Designing a minibinder for a bacterial dioxygenase

The target is a bacterial dioxygenase of the isopenicillin N synthase family.

Target sequence: MPELRATLEAYRDRMAVLGHLVRLVALSLELDEDYFDEGFQDHVITTRLLHYPPQDGVGEGNELGAGAHTDWGLITRLYQDEVGGLEVLNADGEWVRAPHIPGTFVVNLGDLVPKLTNGLYLSNTHRVLNTTGVRRYSVPTFFDLDYDHVVTAVPTVLDENEQPGPGITTGDHLAEMLRRTYAAS

Starting binder sequence: MTREERREAAEELLQELRNAYGMRVVRRLPFGVFAVRLDKEPERAGDDLLKAFKRYMREDLGVR

Predicted starting complex, target first:
Amino acid sequence: MPELRATLEAYRDRMAVLGHLVRLVALSLELDEDYFDEGFQDHVITTRLLHYPPQDGVGEGNELGAGAHTDWGLITRLYQDEVGGLEVLNADGEWVRAPHIPGTFVVNLGDLVPKLTNGLYLSNTHRVLNTTGVRRYSVPTFFDLDYDHVVTAVPTVLDENEQPGPGITTGDHLAEMLRRTYAAS
Amino acid sequence: MTREERREAAEELLQELRNAYGMRVVRRLPFGVFAVRLDKEPERAGDDLLKAFKRYMREDLGVR
């Protein structure tokens, strides 16, 4: 698959914008701009190639893609085709359609963010509902902290005498999510 | 960093995103989900990847 691999590698080389977004997250939490830089010495970037066959309803929430889920990592950049069908669950429990807008990608926060922020920022629950009769294709890129980085609440979201919990490494979190996803199948 | 210094740093980062990538937020969705355009990034990179992926699925795996 030389053409596909080369195209994938060229696409992945364009993810530098996500590093800038992480620094904005640090500033928004009243941290120094470079607070998370020590966690990006050899960080995990996973680009997946997904397809979704047509379906009559919502998929299972225990698989990546069609069913309701949150993303596992820190930030996701999603490129999707024109078929659409992405929906985001709002605070009232209602699904809001995220329309396909040509030339755009979708950015959202993953599960590491609520862990880092003690729940101040949430990861969104989203799904893909494809009732169009044609296959839908998408390319999420998951931007994560270093595999061995311990993810726990940052100091600025804690009370003065509050200690962060022991946390979980990025790698242990990803392994647990893989176990849950494939053990349920 | 002081609060003022953080605000200046954030403004500089946003300016860099606009200058280097042409970043624009096109749509805001619940829970901090955004549709974003990068006007200075080659817009075909995602389309080229999807084309290659669709071809692989059809030609090598027989998916229609």

Every structure and outcome here is a computed prediction, and no affinity has been measured.

1. What happens when the starting binder takes F to W at position 31, D to A at 47 and A to Y at 52? Its loop residue F31 lies against target L89, N90, A91, L122 and N124. In its second helix, D47 hydrogen-bonds to target Y79 and A52 touches target L4 and T7.

Result: The mutations are predicted to impair binding, and no reliable bound structure emerges. Crowding by the larger rings or loss of the hydrogen bond could be responsible.

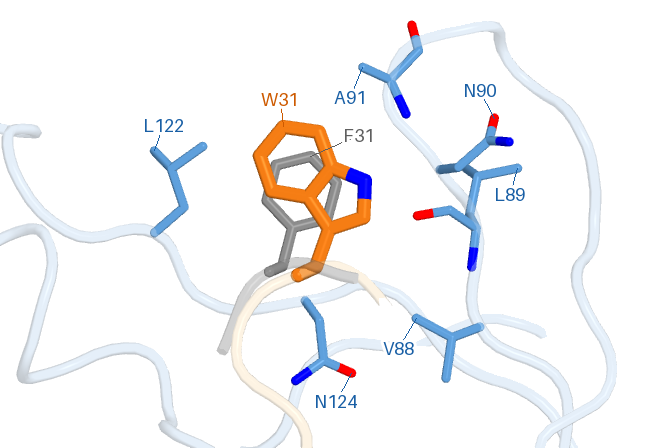
Binder F to W at position 31 near target N90, L122 and N124, with the old side chain gray, the new one orange and target residues blue. Dashes in these pictures mark polar contacts in a single prediction; the discussion ignores those that don't recur across predictions.

2. How does the parent, still the starting binder, respond to L to R at position 29, F to L at 34 and D to E at 47? Its strand residue L29 touches target A98, F34 pairs backbones with target V107, and D47 bonds to target Y79.

Result: The complex is predicted to be greatly destabilized, with its arrangement uncertain. Leucine can make the same backbone bond as phenylalanine, so that contact alone offers no explanation.

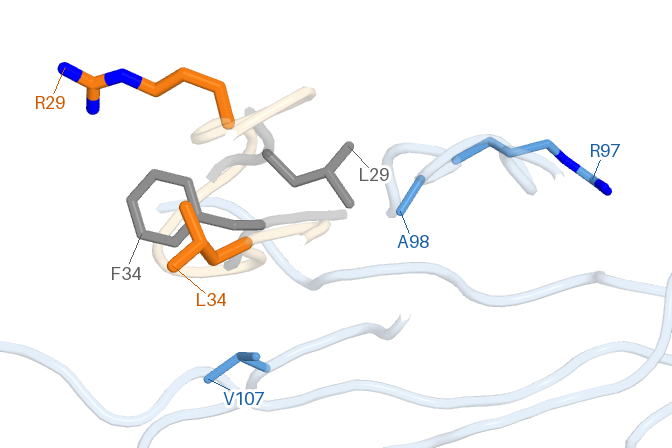
Binder F to L at position 34 and L to R at 29, with target R97, A98 and V107.

3. What about Y to I at position 56 alone? This tyrosine in the binder's second helix rests on target M1 and L4.

Result: This single mutation is predicted to impair binding severely, leaving no dependable model of the complex. Isoleucine is shorter and branches near the backbone, so it may cover these residues poorly and suit the helix less well.

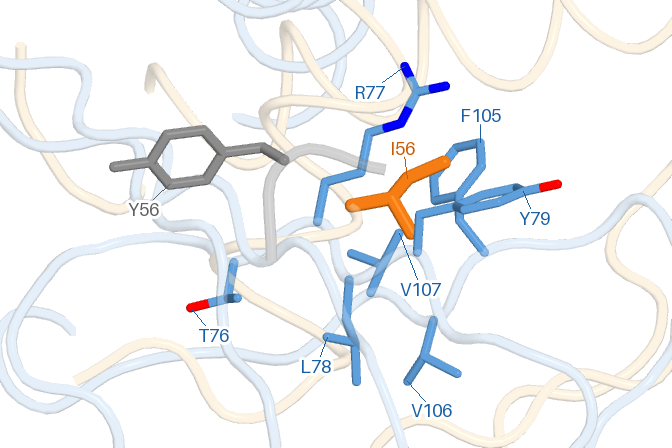
Binder Y to I at position 56, overlaid on the parent's pose, with target residues including R77, Y79 and F105.

4. What follows from M to D at position 1, R to F at 6 and R to H at 37? Binder M1 touches and hydrogen-bonds to target D32. R6, in the first helix, contacts target L27 and E30, while strand residue R37 touches target T104 and bonds to the backbone of P102.

Result: The design is predicted to destabilize the complex, and its placement is unclear. Adding an acid and removing an arginine near acidic target residues may be unfavorable.

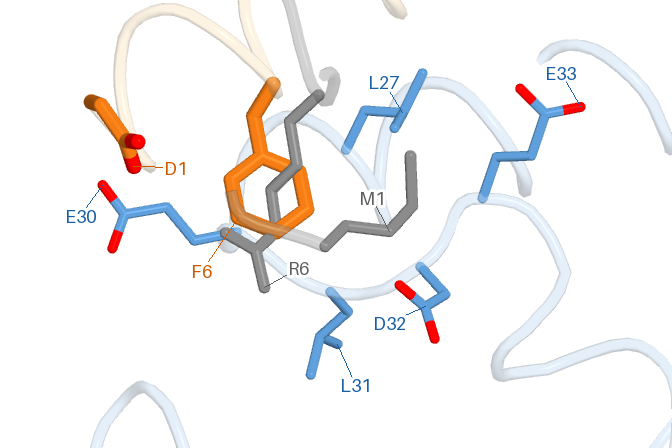
Binder R to F at position 6 and M to D at 1, with target L27, E30 and D32.

5. How do Y to F at position 21, G to A at 32 and F to L at 34 fare? Binder Y21, in the first helix, contacts target V17 and H20. Loop residue G32 grazes target V107 and N108, and F34 pairs with target V107.

Result: Predicted binding is heavily impaired, with no trustworthy structure to inspect. Design 2 shares the leucine at 34, which casts suspicion on it without isolating it.

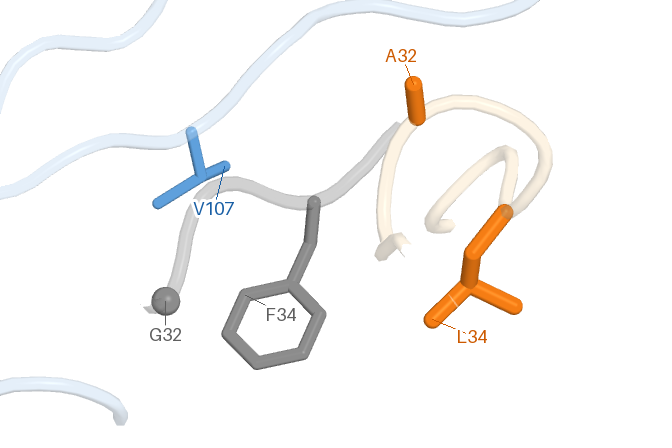
Binder G to A at position 32 and F to L at 34, overlaid on the parent's pose, with target V107.

6. What comes of R to I at position 6, V to N at 33 and E to S at 41? Binder R6 touches target L27 and E30, and strand residue V33 sits against target V88, N108 and N124. In the second helix, E41 touches target R14 and forms a salt bridge with R77.

Result: These mutations are predicted to destabilize the complex, and the binder cannot be placed with confidence. Asparagine favors strands less than valine, and serine cannot form the salt bridge. Either could contribute.

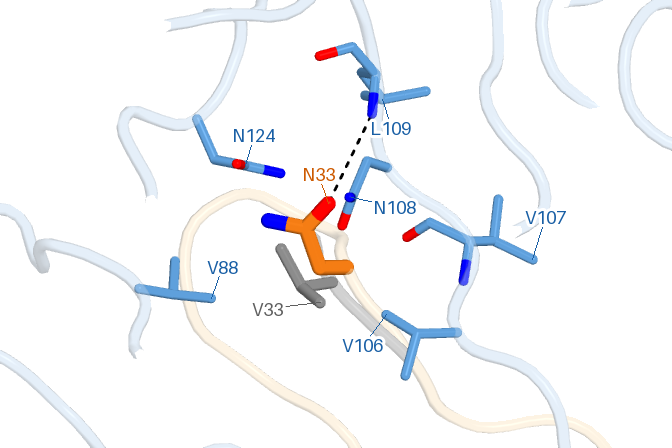
Binder V to N at position 33, with target V88, N108 and N124.

7. Where do F to T at position 31, M to I at 57 and R to D at 64 lead? Binder F31 covers the patch around target N90 and L122, M57 in the second helix touches target H51, and the terminal R64 bonds through its backbone to target R135.

Result: The trio is predicted to impair binding and gives no convincing pose. Threonine may cover too little of the patch, though the other mutations could also matter.

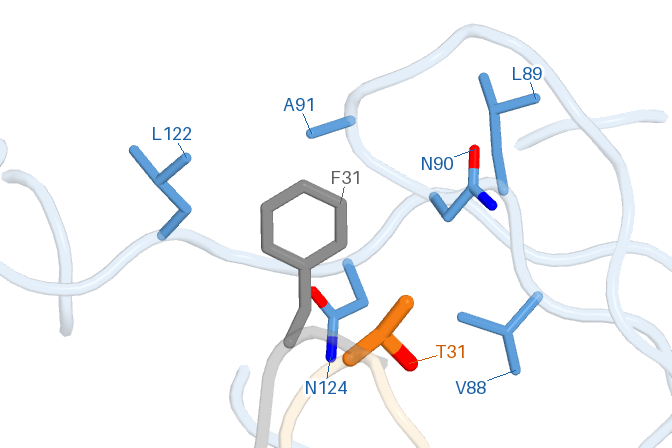
Binder F to T at position 31, with target N90, A91, L122 and N124.

8. What is the effect of R to Y at position 6, Y to D at 21 and R to Y at 55? Binder R6 contacts target L27 and E30, Y21 contacts target V17 and H20, and R55 in the second helix forms a salt bridge with target E3.

Result: They are predicted to destabilize the complex sharply, leaving the new contacts unknown. Losing the salt bridge and placing a charge beside target V17 are both plausible costs.

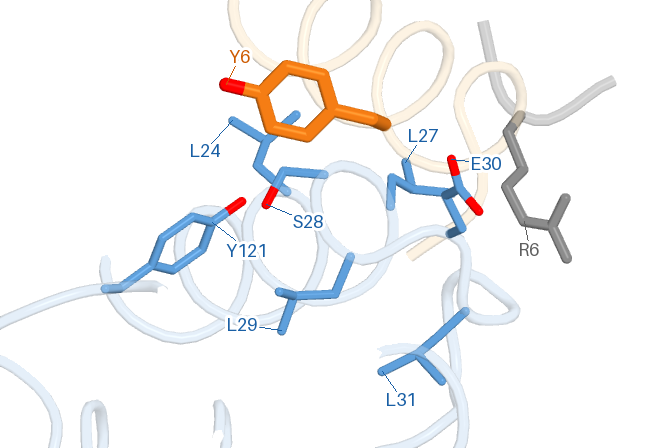
Binder R to Y at position 6, overlaid on the parent's pose, with target L27, E30 and Y121.

9. What about L to K at position 13, F to Y at 31 and D to E at 48? Binder L13, in the first helix, touches target R23 and L24. F31 lies on the patch around target N90 and L122, and D48 in the second helix only brushes target T7.

Result: This design is predicted to improve binding greatly and becomes the parent. Binder K13 now meets target S28, Y31 keeps the patch except for L89, and E48 remains peripheral. Elsewhere, binder R7 bonds to the backbones of target G119 and L120, and binder E11 reaches target Y121. The first helix seems to have settled differently, but no single mutation can take the credit.

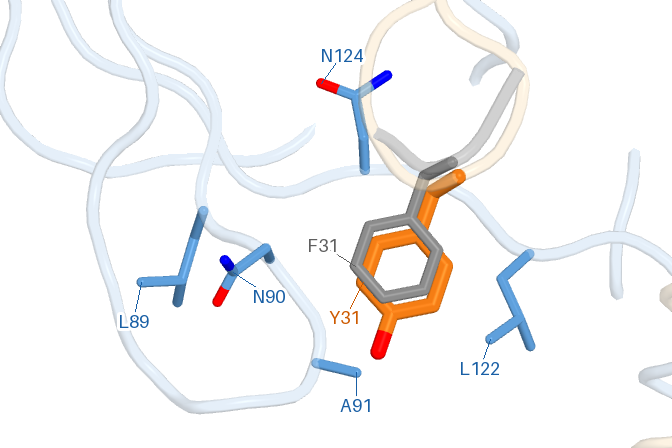
Binder F to Y at position 31, with target N90, A91, L122 and N124.

10. How does L to Y at position 29 affect this parent? The leucine, on the binder's first strand, touches target A98.

Result: The mutation is predicted to stabilize the complex and is kept. Tyrosine contacts both target A98 and P99, probably because its broad ring spans more of this nonpolar loop surface.

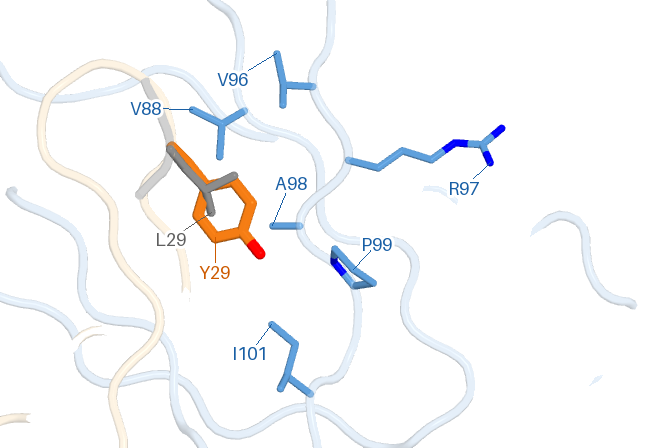
Binder L to Y at position 29, with target A98, P99 and I101.

11. What happens with A to S at position 10, E to N at 43 and Y to L at 56? Binder A10, in the first helix, touches target Y121 and bonds to it through the backbone. E43, in the second, grazes target R14, and Y56 rests on target M1 and L4.

Result: Binding is predicted to be impaired, so the parent stays. Binder S10 preserves both interactions and N43 touches target Y79, but L56 loses target L4. Together with design 3, this suggests that position 56 needs the ring's reach.

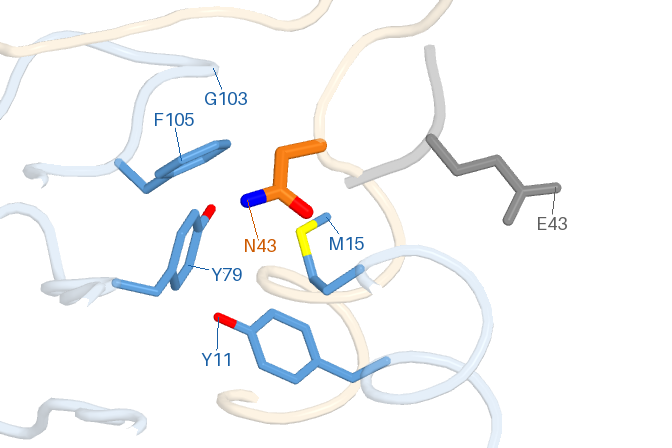
Binder E to N at position 43, the parent overlaid on the new pose, with target Y11, Y79 and F105.

12. What do Y to D at position 29, Y to G at 31 and K to E at 54 do? Binder Y29 covers target A98 and P99, and Y31 covers target N90, A91, L122 and N124. In the second helix, K54 touches target Y137 and pairs with E82.

Result: The mutations are predicted to destabilize the complex and are dropped. Binder D29 retains only target A98, G31 makes just a backbone bond to target N124, and E54 loses the salt bridge. A few contacts appear elsewhere, apparently too little to offset two missing rings and a reversed charge.

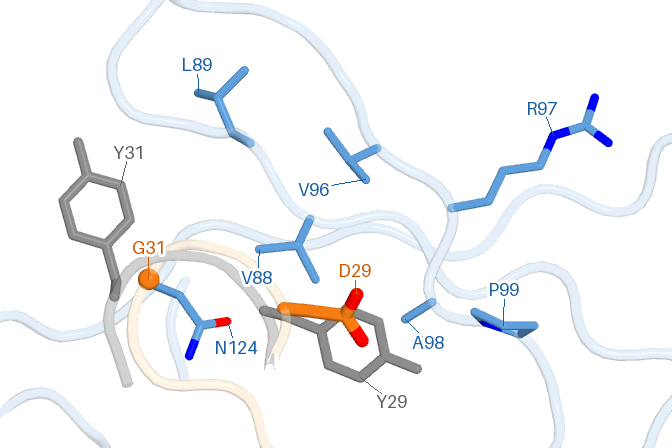
Binder Y to G at position 31 and Y to D at 29, with target A98, P99 and N124.

13. And R to M at position 18? This arginine in the binder's first helix lies against target L21.

Result: Methionine is predicted to improve binding and joins the parent. It touches target L21 and L24, while binder R7 gains contact with target L122. A flexible, uncharged side chain probably suits the two leucines better.

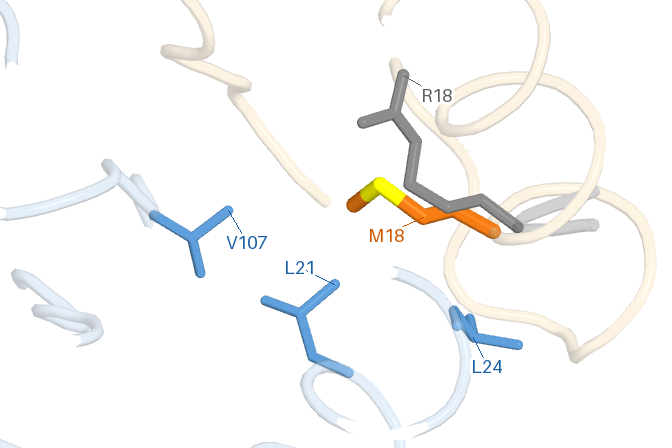
Binder R to M at position 18, with target L21, L24 and V107.

14. What follows from P to V at position 42, G to A at 46 and E to K at 48, all in the binder's second helix? In the parent, P42 has no lasting contact, G46 grazes target Y11 and Y79, and E48 brushes target T7.

Result: The design is predicted to stabilize the complex, and all three mutations carry forward. Binder V42 meets target F105, A46 sits against target Y11, Y79 and F105, and K48 stays peripheral. Binder K54 forms salt bridges with target D81 and E82, though a few contacts elsewhere lapse. Filling space among the aromatic rings may help, as may alanine's preference for helices.

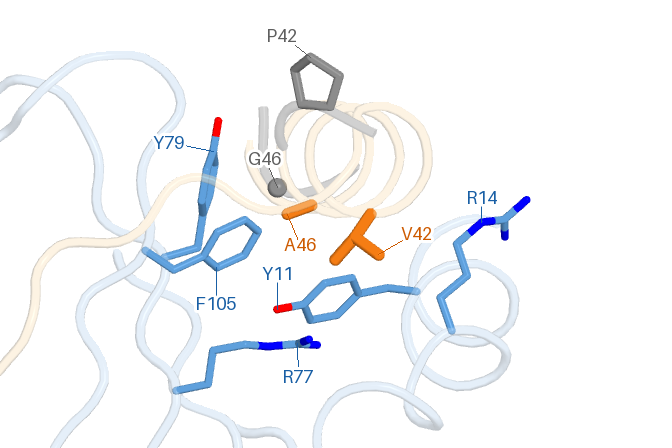
Binder G to A at position 46 and P to V at 42, with target Y11, Y79 and F105.

15. What does L to I at position 14 do? The leucine, in the binder's first helix, contacts target L24, V25 and S28.

Result: Predicted binding is essentially unchanged, and the parent is retained. Isoleucine keeps target S28 and exchanges L24 and V25 for Y121. Here and elsewhere, gains and losses seem to balance.

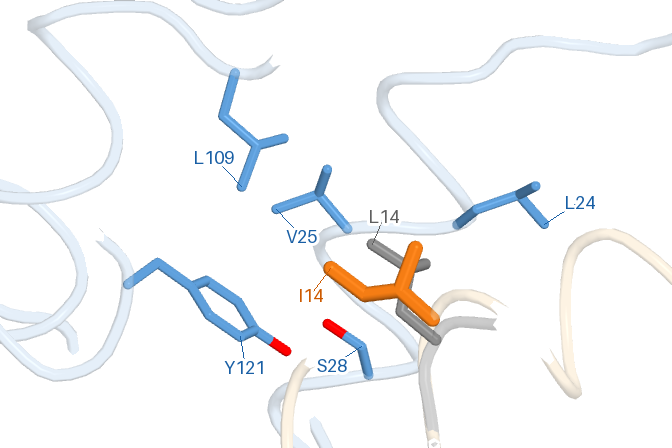
Binder L to I at position 14, with target L24, V25, S28 and Y121.

16. How do R to Y at position 3, E to P at 43 and L to E at 49 fare? Binder R3, in the first helix, bonds to the backbone of target N118. In the second, E43 touches target G103, and L49 nestles among target T7, L8, Y11, L49 and V139.

Result: The combination is predicted to impair binding severely. Binder Y3 keeps its bond and adds target G119 and L120, but P43 loses steady contact. Binder E49 leaves the pocket for a salt bridge with target R77, and binder V42, A45 and A46 lose aromatic contacts. A charge at this largely hydrophobic site probably displaces the helix, and proline may add to the disruption.

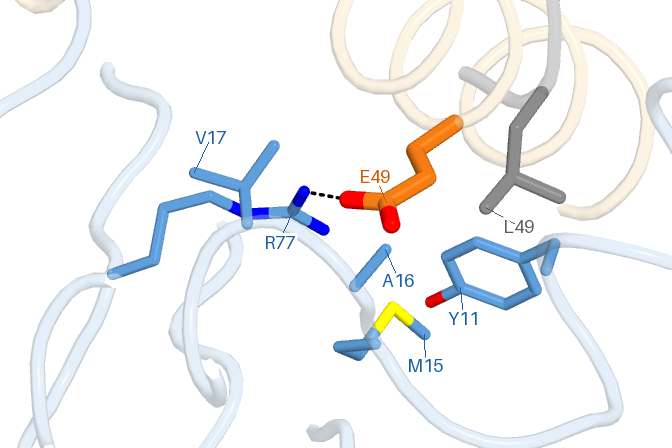
Binder L to E at position 49, the parent overlaid on the new pose, with target Y11, M15 and R77.

Design 14 is the best overall, and is predicted to bind far better than the start, with a confidently modelled interface.

Final binder sequence: MTREERREAAEEKLQELMNAYGMRVVRRYPYGVFAVRLDKEVERAADKLLKAFKRYMREDLGVR

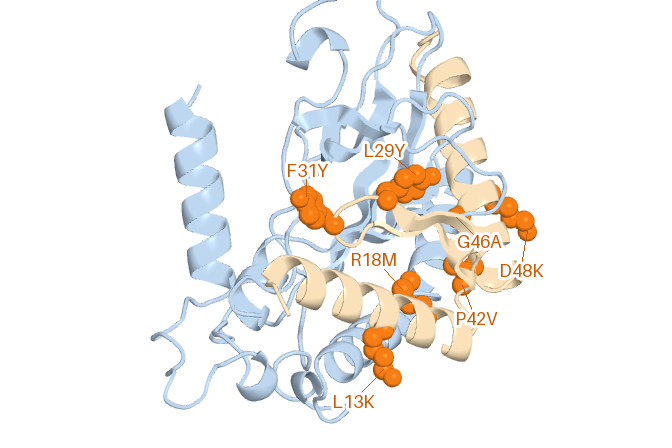
The final complex, with the target pale blue, the binder pale orange and side chains that differ from the start as orange spheres.

The predictions favor a binder that pairs a strand with target F105 and V107, through binder positions 36 and 34, and supports it with two helices. In the first helix, they favor nonpolar side chains at 14, 17 and 18 against target L21, L24 and V25, with R7 bonding to the backbones of target G119 and L120. In the second, they favor compact nonpolar residues at 42 and 46 by the target's aromatic rings, leucine in the pocket at 49, and positive charges at 54 and 55 facing target D81, E82 and E3. Tyrosine suits binder positions 29, 31 and 56.

The predictions argue against replacing the ring at 56 with a branched aliphatic residue. Less certainly, since these mutations came in groups, they disfavor charge at 29 or 49, tryptophan or small residues at 31, leucine at 34, and glutamate at 54.